# Side-chain edits in an antibody Fv against a Eubacteriales replication protein

A surface crowded with charges poses a chemical problem: a binder that covers it must replace the interactions those groups make with water. The site considered here, on a replication protein from Eubacteriales, is largely helical and mixes acidic and basic side chains with a few nonpolar ones. All structures and binding outcomes below are computed predictions, and none comes from a laboratory measurement.

Target sequence, possibly one domain of the protein: MATGKRTKVTPFQPWETKHADGVEKRYFRLGASIMASEPMRDLSASAFRIYCYMRIESAGKRSFKFPYTKYKSFMSRPTFFKALKELEEHGFIEVVQHNRNLRKSNIYMFSDKWKQL

Starting Fv: VH: QVQLVESGGGLVQPGRSLRLSCAASGFTFSLQAMHWVRQVPGKGLEWVSGISSDGSTIVYADFVKGRFTIARDNAKNSLFLQMNSLRAEDTALYYCAKSYTLDSSSKNKFFVWGQGTTVTVSS VL: AIQMTQSPSSLSASVGDRVTITCRTSQTISNKLNWYQQKPGKAPKLLIYDASILRSGVPSRFSGSGYGTDFTLTISSLQPEDFATYFCQQSYSLPLAFGQGTKVEIK

Here is the predicted structure of the unmutated complex.
Amino acid sequence: MATGKRTKVTPFQPWETKHADGVEKRYFRLGASIMASEPMRDLSASAFRIYCYMRIESAGKRSFKFPYTKYKSFMSRPTFFKALKELEEHGFIEVVQHNRNLRKSNIYMFSDKWKQL
Amino acid sequence: QVQLVESGGGLVQPGRSLRLSCAASGFTFSLQAMHWVRQVPGKGLEWVSGISSDGSTIVYADFVKGRFTIARDNAKNSLFLQMNSLRAEDTALYYCAKSYTLDSSSKNKFFVWGQGTTVTVSS
Amino acid sequence: AIQMTQSPSSLSASVGDRVTITCRTSQTISNKLNWYQQKPGKAPKLLIYDASILRSGVPSRFSGSGYGTDFTLTISSLQPEDFATYFCQQSYSLPLAFGQGTKVEIK
Repeated sequence: MATGKRTKVTPFQPWETKHADGVEKRYFRLGASIMASEPMRDLSASAFRIYCYMRIESAGKRSFKFPYTKYKSFMSRPTFFKALKELEEHGFIEVVQHNRNLRKSNIYMFSDKWKQL
Repeated sequence: QVQLVESGGGLVQPGRSLRLSCAASGFTFSLQAMHWVRQVPGKGLEWVSGISSDGSTIVYADFVKGRFTIARDNAKNSLFLQMNSLRAEDTALYYCAKSYTLDSSSKNKFFVWGQGTTVTVSS
Repeated sequence: AIQMTQSPSSLSASVGDRVTITCRTSQTISNKLNWYQQKPGKAPKLLIYDASILRSGVPSRFSGSGYGTDFTLTISSLQPEDFATYFCQQSYSLPLAFGQGTKVEIK
């Protein structure tokens, strides 16, 4: 278990942020082991791009929403849904749905199934 | 470990039917696109058909036009190929293979193959 | 359908030799060419994808290059375990297509 000692967040370098104090409210970690994995190396550029924006949008939560307003500035709907399907098939994202109420959910979850492909 | 095992091959007469099966294990089958690829004796490899992870997209090579049907059962981790109106030129070793995606934009590469099942069509 | 032509159809070489296999396509396929190795009685194995990316676990003596219509698989120092048939495969468009294969024999 952790010792209870707080880990201090290292400020971002000048080339990593627009903030003079080096403090970011939203960021994510991307480890070497996931980046070296076969599923990650096989992702298209558009799928990887969406994944990064989803990681920022989620703000550290495993479940998150990602509606059209979050990608409309850089990606069409057809391209997004193709990239989303790719992320699902590579085990990085799951789509969450309610029972038979037929409400189309845009709630997603990060998946660790990429380790079992 | 990741494994694909084909079955259902055999000797059949021209005009008859045969159903191939592929049992998958060691990976999340429902997330992967699946394919049939055949190897003609003394010749190379021919892609036969592909099916997307959820079955919503299916594509066939032209030489199987309306004769073969690909299907999957994600609950049973199984891939199938129904082969009707068989011809001598369908004689081959049939492999199942997996990819992450089935689409026209270049992700159709075969990361894992089965051992194959032999189909011989002759009178 | 995209036509795939490999050359040579077969070759013999000694351990330690540099071996080069080519694959030519009837139309441009960008970098969307994959290489497979097949040993007798075994299924093919993916070695290289997207012309030049080695699959994890493939020895560094294997390399791939090319763009457009002309592609090359190189084995920098042939080893006894490299005796096999090698196939190229385009993944640019459906229907998918394979080259006819190149058999590499060790002297």

Binder residues carry the label VH or VL, and unlabelled residues belong to the target. Numbering runs sequentially along each chain and follows no antibody scheme. Each variant is built on and compared with the working design, the best so far, which is initially the starting Fv.

## 1. VH F111S

With VH F111S, the Fv is predicted to bind much more weakly. VH Phe111, in CDR-H3, rests against Glu38 and Asp42, while the serine variant cannot be placed reliably on the target. These two acids lie one helical turn apart, and a small hydroxyl side chain probably cannot replace the ring that spans them. The phenylalanine stays.

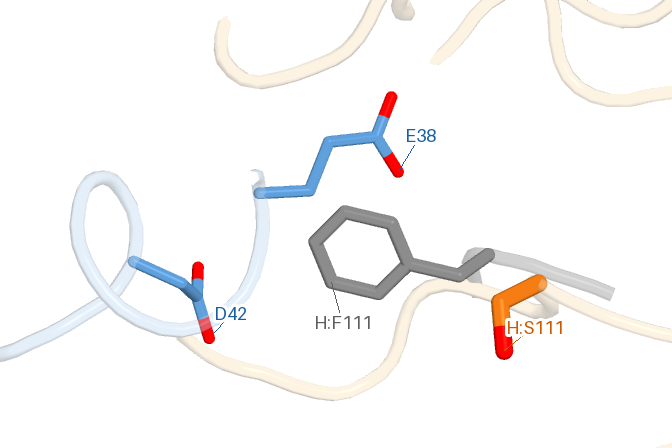
VH F111S beside Glu38 and Asp42, with the old side chain in gray, the new one in orange and target residues in blue. Only one of the repeated predictions is pictured each time, with dashes for its possible hydrogen bonds; a bond that most other predictions lack is treated as absent in the text.

## 2. VH F27T/VL L54G

The pair VH F27T/VL L54G leaves predicted binding about the same. In CDR-H1, VH Phe27 lies against Leu117, whereas the threonine hydrogen-bonds to the backbone of Gln116. In CDR-L2, VL residue 54 bonds to Arg41 through its own backbone, which glycine can also do.

Elsewhere, the VH Thr28 bond to Gln116, the VH Gln32 bond to Glu89 and the VL Arg55 salt bridge to Glu38 disappear. VL Tyr49 and VL Ser56 pick up Glu38, and VL Asp50 comes near the like-charged Asp42. Gains and losses may roughly cancel, and neither edit is kept.

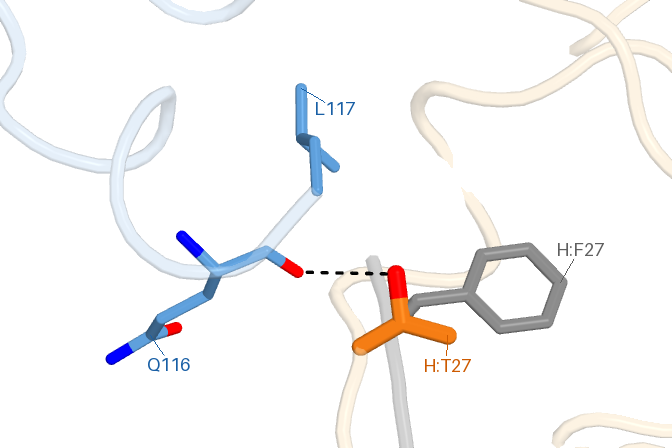
VH F27T with Gln116 and Leu117 of the target.

## 3. VH Y100L

Much weaker binding is predicted for VH Y100L. From CDR-H3, VH Tyr100 contacts Pro39, Asp42, His90 and Leu117, joining segments that are far apart in the target sequence. With leucine, no dependable binding geometry emerges. Hydrophobicity alone seems insufficient here, perhaps because a branched side chain lacks the broad, flat face of a ring. The edit is discarded.

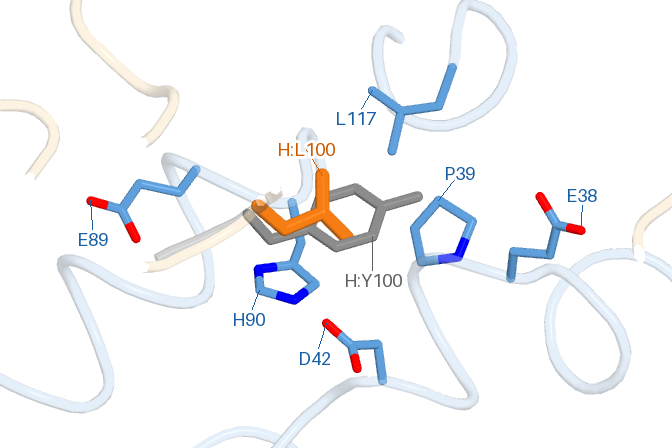
VH Y100L among Glu38, Pro39, Asp42, Glu89, His90 and Leu117.

## 4. VL L54Y

VL L54Y is predicted to bind about as tightly as the working design. Tyrosine keeps the same backbone hydrogen bond to Arg41 as leucine and glycine. A main-chain contact needs no particular side chain, which plausibly explains the tolerance for such different sizes. Leucine is retained.

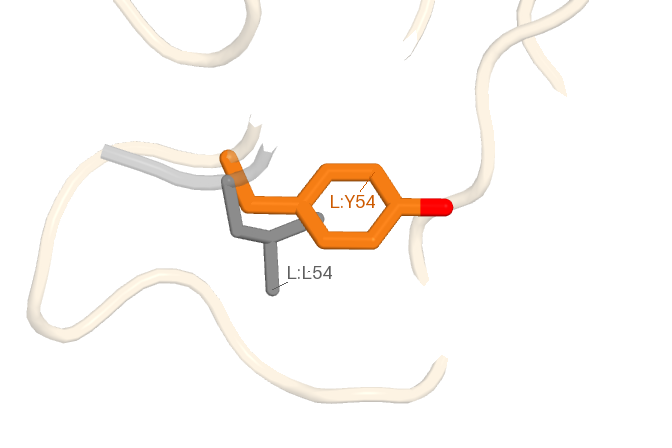
VL L54Y, with no target residue near enough to be drawn.

## 5. VL R55G

The VL R55G variant is predicted to bind more weakly. VL Arg55, in CDR-L2, lies along Glu38 and forms a salt bridge with it. Glycine offers neither the contact surface nor the positive charge, a likely cause of the decline, although the variant's position on the target is too uncertain to interpret. The working design is unchanged.

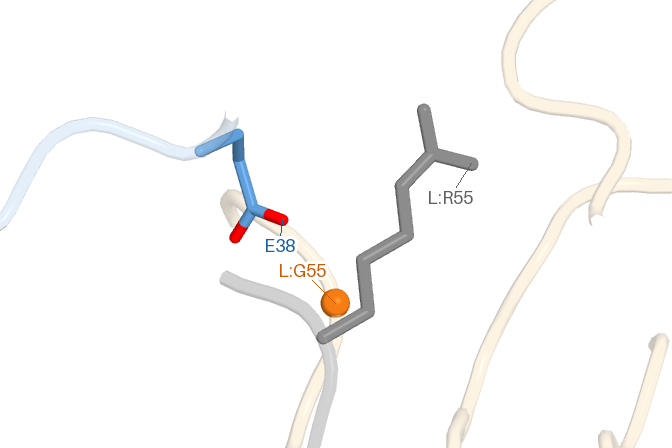
VL R55G next to Glu38.

## 6. VH F111Y

Tighter binding is predicted for VH F111Y. The tyrosine ring covers Glu38 and Asp42 as the phenylalanine does, and it adds a hydrogen bond to Asp42. The two side chains differ only by a hydroxyl, a good donor for a carboxylate. Given the serine result, that group appears useful when a ring holds it out toward the acid and preserves the packing. This variant becomes the working design.

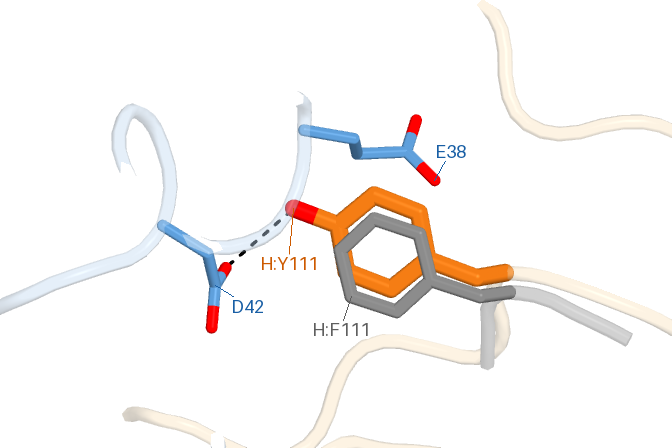
VH F111Y with Glu38 and Asp42.

## 7. VL R55W

With VL R55W, the design is expected to bind much more weakly. Tryptophan still lies against Glu38 but cannot form arginine's salt bridge. In addition, VH Tyr111 loses its contact with Glu38 and its hydrogen bond to Asp42, and VH Gln32 loses its bond to the Glu89 backbone. The bulky, neutral indole may therefore disturb the wider interface as well as remove a charge pair. Arginine stays.

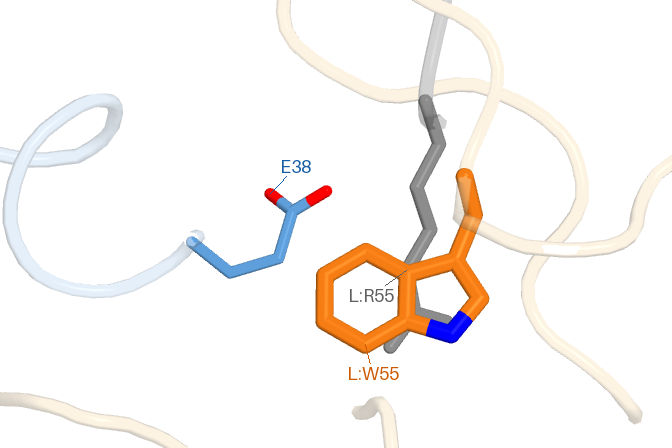
VL R55W beside Glu38.

## 8. VH Y100R/D103S

The double edit VH Y100R/D103S is predicted to bind far more weakly. Of the tyrosine's partners, VH Arg100 retains only His90. Further along CDR-H3, VH Asp103 only grazes Lys82, and the serine has no consistent partner. VH Lys107 gains contact with His90, but VH Tyr111 no longer packs against Glu38 or Asp42, and the VH Gln32 bond to Glu89 is lost.

A more positive loop is thus no guarantee of a better fit to nearby acids. Loss of the ring is the likelier cause, in line with VH Y100L, but the edits are not separated. Both are dropped.

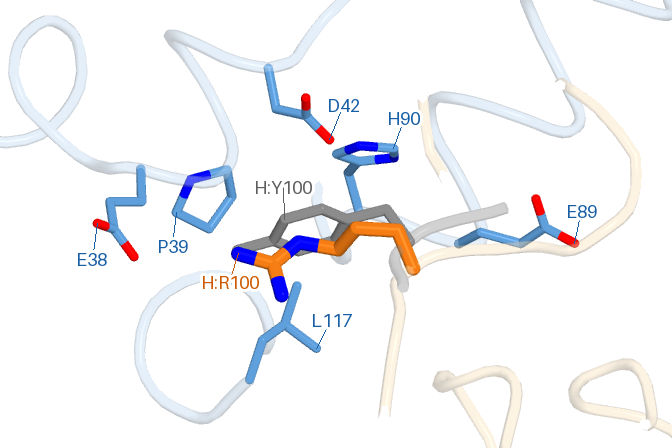
VH Y100R among Glu38, Pro39, Asp42, Glu89, His90 and Leu117.

## 9. VL R55D

For VL R55D, the prediction is much weaker binding. The arginine that pairs with Glu38 is gone, and the modelled complex has no trustworthy arrangement. Aspartate would put a negative charge near the glutamate, and repulsion could explain why it fares worse than glycine did against its own parent. The edit is not adopted.

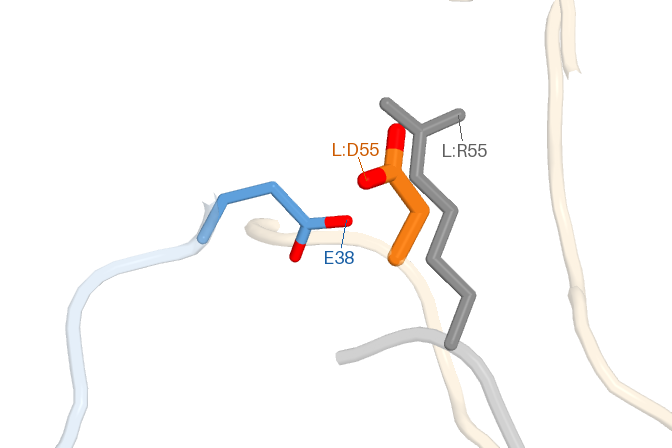
VL R55D with Glu38 of the target.

## 10. VH Y100F/K107H

VH Y100F/K107H is predicted to bind more tightly. VH Phe100 keeps the tyrosine's contacts with Pro39, Asp42, His90 and Leu117 and also reaches Glu38. In the working design, VH Lys107 only skims Asp42, Leu43, Ser44 and Glu86. Histidine settles against Ser44 and Glu86 and hydrogen-bonds to both Glu86 and the Asp42 backbone. VH Phe27 loses contact with Leu117.

The hydroxyl at VH position 100 appears dispensable, and a compact imidazole may suit its polar neighbours better than a flexible lysine. Either edit or both could supply the gain, and they enter the working design together.

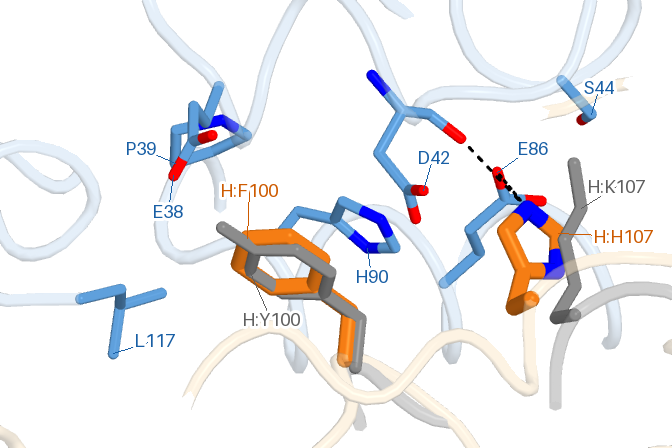
VH Y100F/K107H with Glu38, Pro39, Asp42, Ser44, Glu86, His90 and Leu117.

## 11. VH L31K

Predicted binding weakens with VH L31K. VH Leu31, in CDR-H1, nestles against Glu89, Lys113 and Leu117, whereas lysine makes only glancing contact with Glu88, Glu89 and Leu117. No salt bridge forms despite the nearby acids, so the edit seems to give up nonpolar packing for little return. A new hydrogen bond from VH Ser56 to Lys85 does not make up the difference, and leucine is kept.

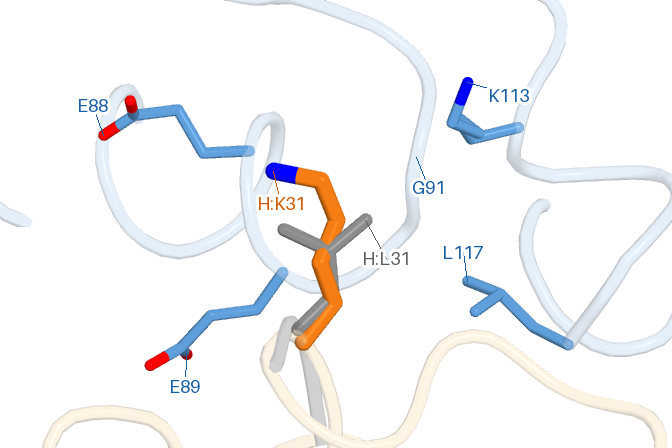
VH L31K among Glu88, Glu89, Gly91, Lys113 and Leu117.

## 12. VH T28I

The VH T28I variant is expected to bind more tightly. VH Thr28, in CDR-H1, makes a backbone-to-backbone hydrogen bond with Gln116. Isoleucine preserves it and adds packing against Lys113 and Gln116, while VH Ser56 gains a bond to Lys85. Isoleucine is β-branched like threonine but larger and nonpolar, so it probably exploits the methylene groups of these long polar side chains. The edit joins the working design.

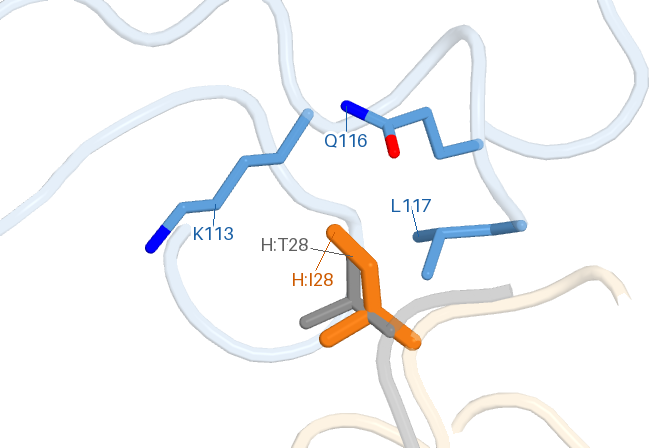
VH T28I beside Lys113, Gln116 and Leu117.

## 13. VH H107S

VH H107S makes little difference to predicted binding. Serine merely brushes Asp42, giving up the histidine's hydrogen bonds and its packing against Ser44 and Glu86. A bond from VH Thr101 to Glu89 also disappears. The contacts do not explain why this costs so little. The result hints that VH Y100F matters more in the earlier pair, although that edit is never tested alone. Histidine remains.

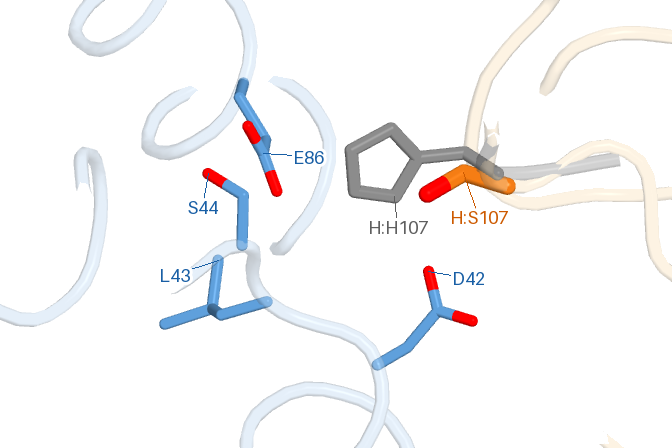
VH H107S with Asp42, Leu43, Ser44 and Glu86.

## 14. VH L31Y/Q32I

Weaker binding is predicted for VH L31Y/Q32I. VH Tyr31 keeps the leucine's partners and adds Gly91. VH Ile32 still touches Leu117 but lacks the amide with which glutamine bonds to the Glu89 backbone. The VH Ser56 bond to Lys85 and the VH His107 contact with Ser44 are also lost. The missing hydrogen bonds, the bulk of the tyrosine or both may be responsible, and neither edit is carried forward.

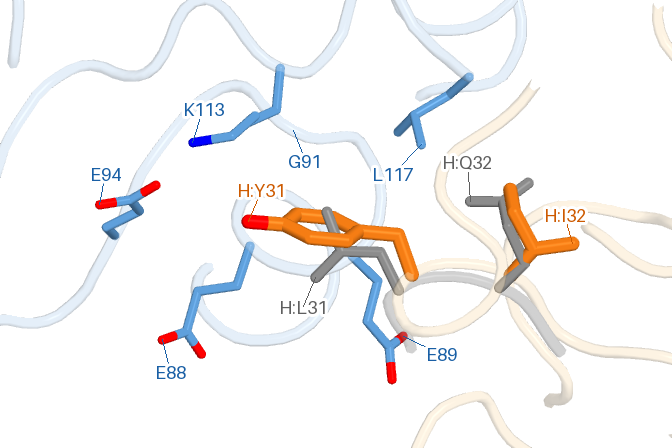
VH L31Y/Q32I among Glu88, Glu89, Gly91, Glu94, Lys113 and Leu117.

## 15. VH K98L/VL R55K

With VH K98L/VL R55K, the Fv is predicted to bind much more weakly. VH Lys98, at the base of CDR-H3, hydrogen-bonds to the Leu117 backbone, whereas leucine has no side-chain donor and scarcely reaches that residue. VL Lys55 stays positive but makes only marginal contact with Glu38, without a salt bridge.

VL Tyr49 and VL Ser56 bond to Glu38 instead, and VH Val2 meets Leu117. However, VH Ile28 loses its backbone bond to Gln116, and VH Leu31 parts from Leu117. Arginine's reach and forked guanidinium may matter beyond its charge, but the loss cannot be assigned to one edit. Both are rejected.

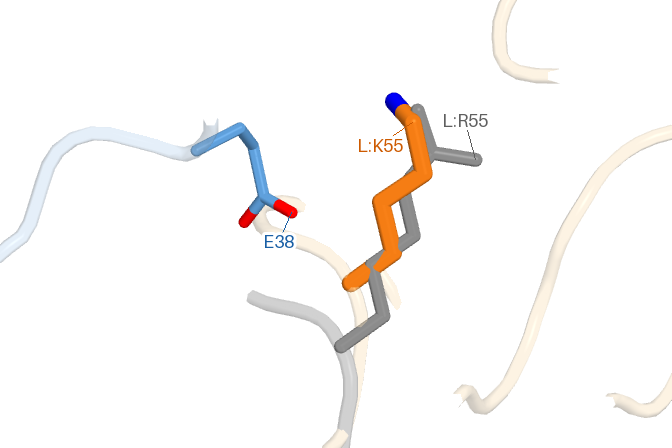
VL R55K next to Glu38.

## The final design and what the target favors

The best design overall is variant 12, which carries VH T28I/Y100F/K107H/F111Y with an unchanged VL. It is predicted to bind much more tightly than the starting Fv, and its interface is modelled with moderate confidence.

Final Fv: VH: QVQLVESGGGLVQPGRSLRLSCAASGFIFSLQAMHWVRQVPGKGLEWVSGISSDGSTIVYADFVKGRFTIARDNAKNSLFLQMNSLRAEDTALYYCAKSFTLDSSSHNKFYVWGQGTTVTVSS VL: AIQMTQSPSSLSASVGDRVTITCRTSQTISNKLNWYQQKPGKAPKLLIYDASILRSGVPSRFSGSGYGTDFTLTISSLQPEDFATYFCQQSYSLPLAFGQGTKVEIK

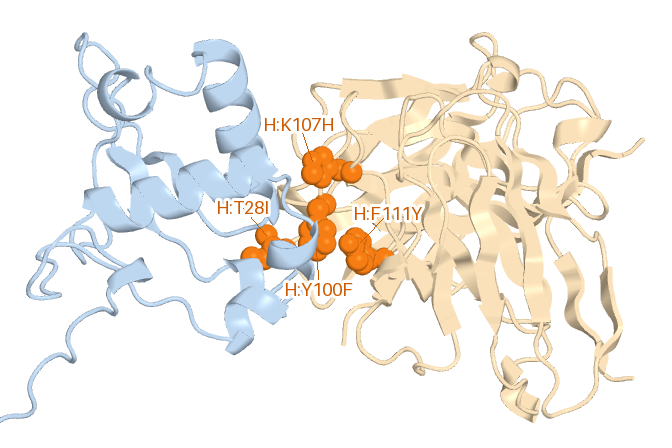
The whole final complex, with the target in pale blue, the binder in pale orange and the side chains that differ from the start as orange spheres.

The predictions favor aromatic rings at the centre of this charged site. VH position 100 suits a phenyl ring spanning Pro39, Asp42, His90 and Leu117, and VH position 111 suits a tyrosine that covers Glu38 and Asp42 while bonding to the latter. At VL position 55, arginine paired with Glu38 is preferred over every variant tried.

Around the end of the target chain, the favored arrangement combines aliphatic packing from VH Ile28 and VH Leu31 with hydrogen bonds from VH Gln32 and VH Lys98 to the target backbone, though these donors are tested only in double edits. VL position 54 appears permissive, and VH position 107 accepts histidine or serine.

The predictions argue against removing either central ring, replacing VL Arg55, or trading a well-packed side chain for a positive charge simply because acids lie nearby.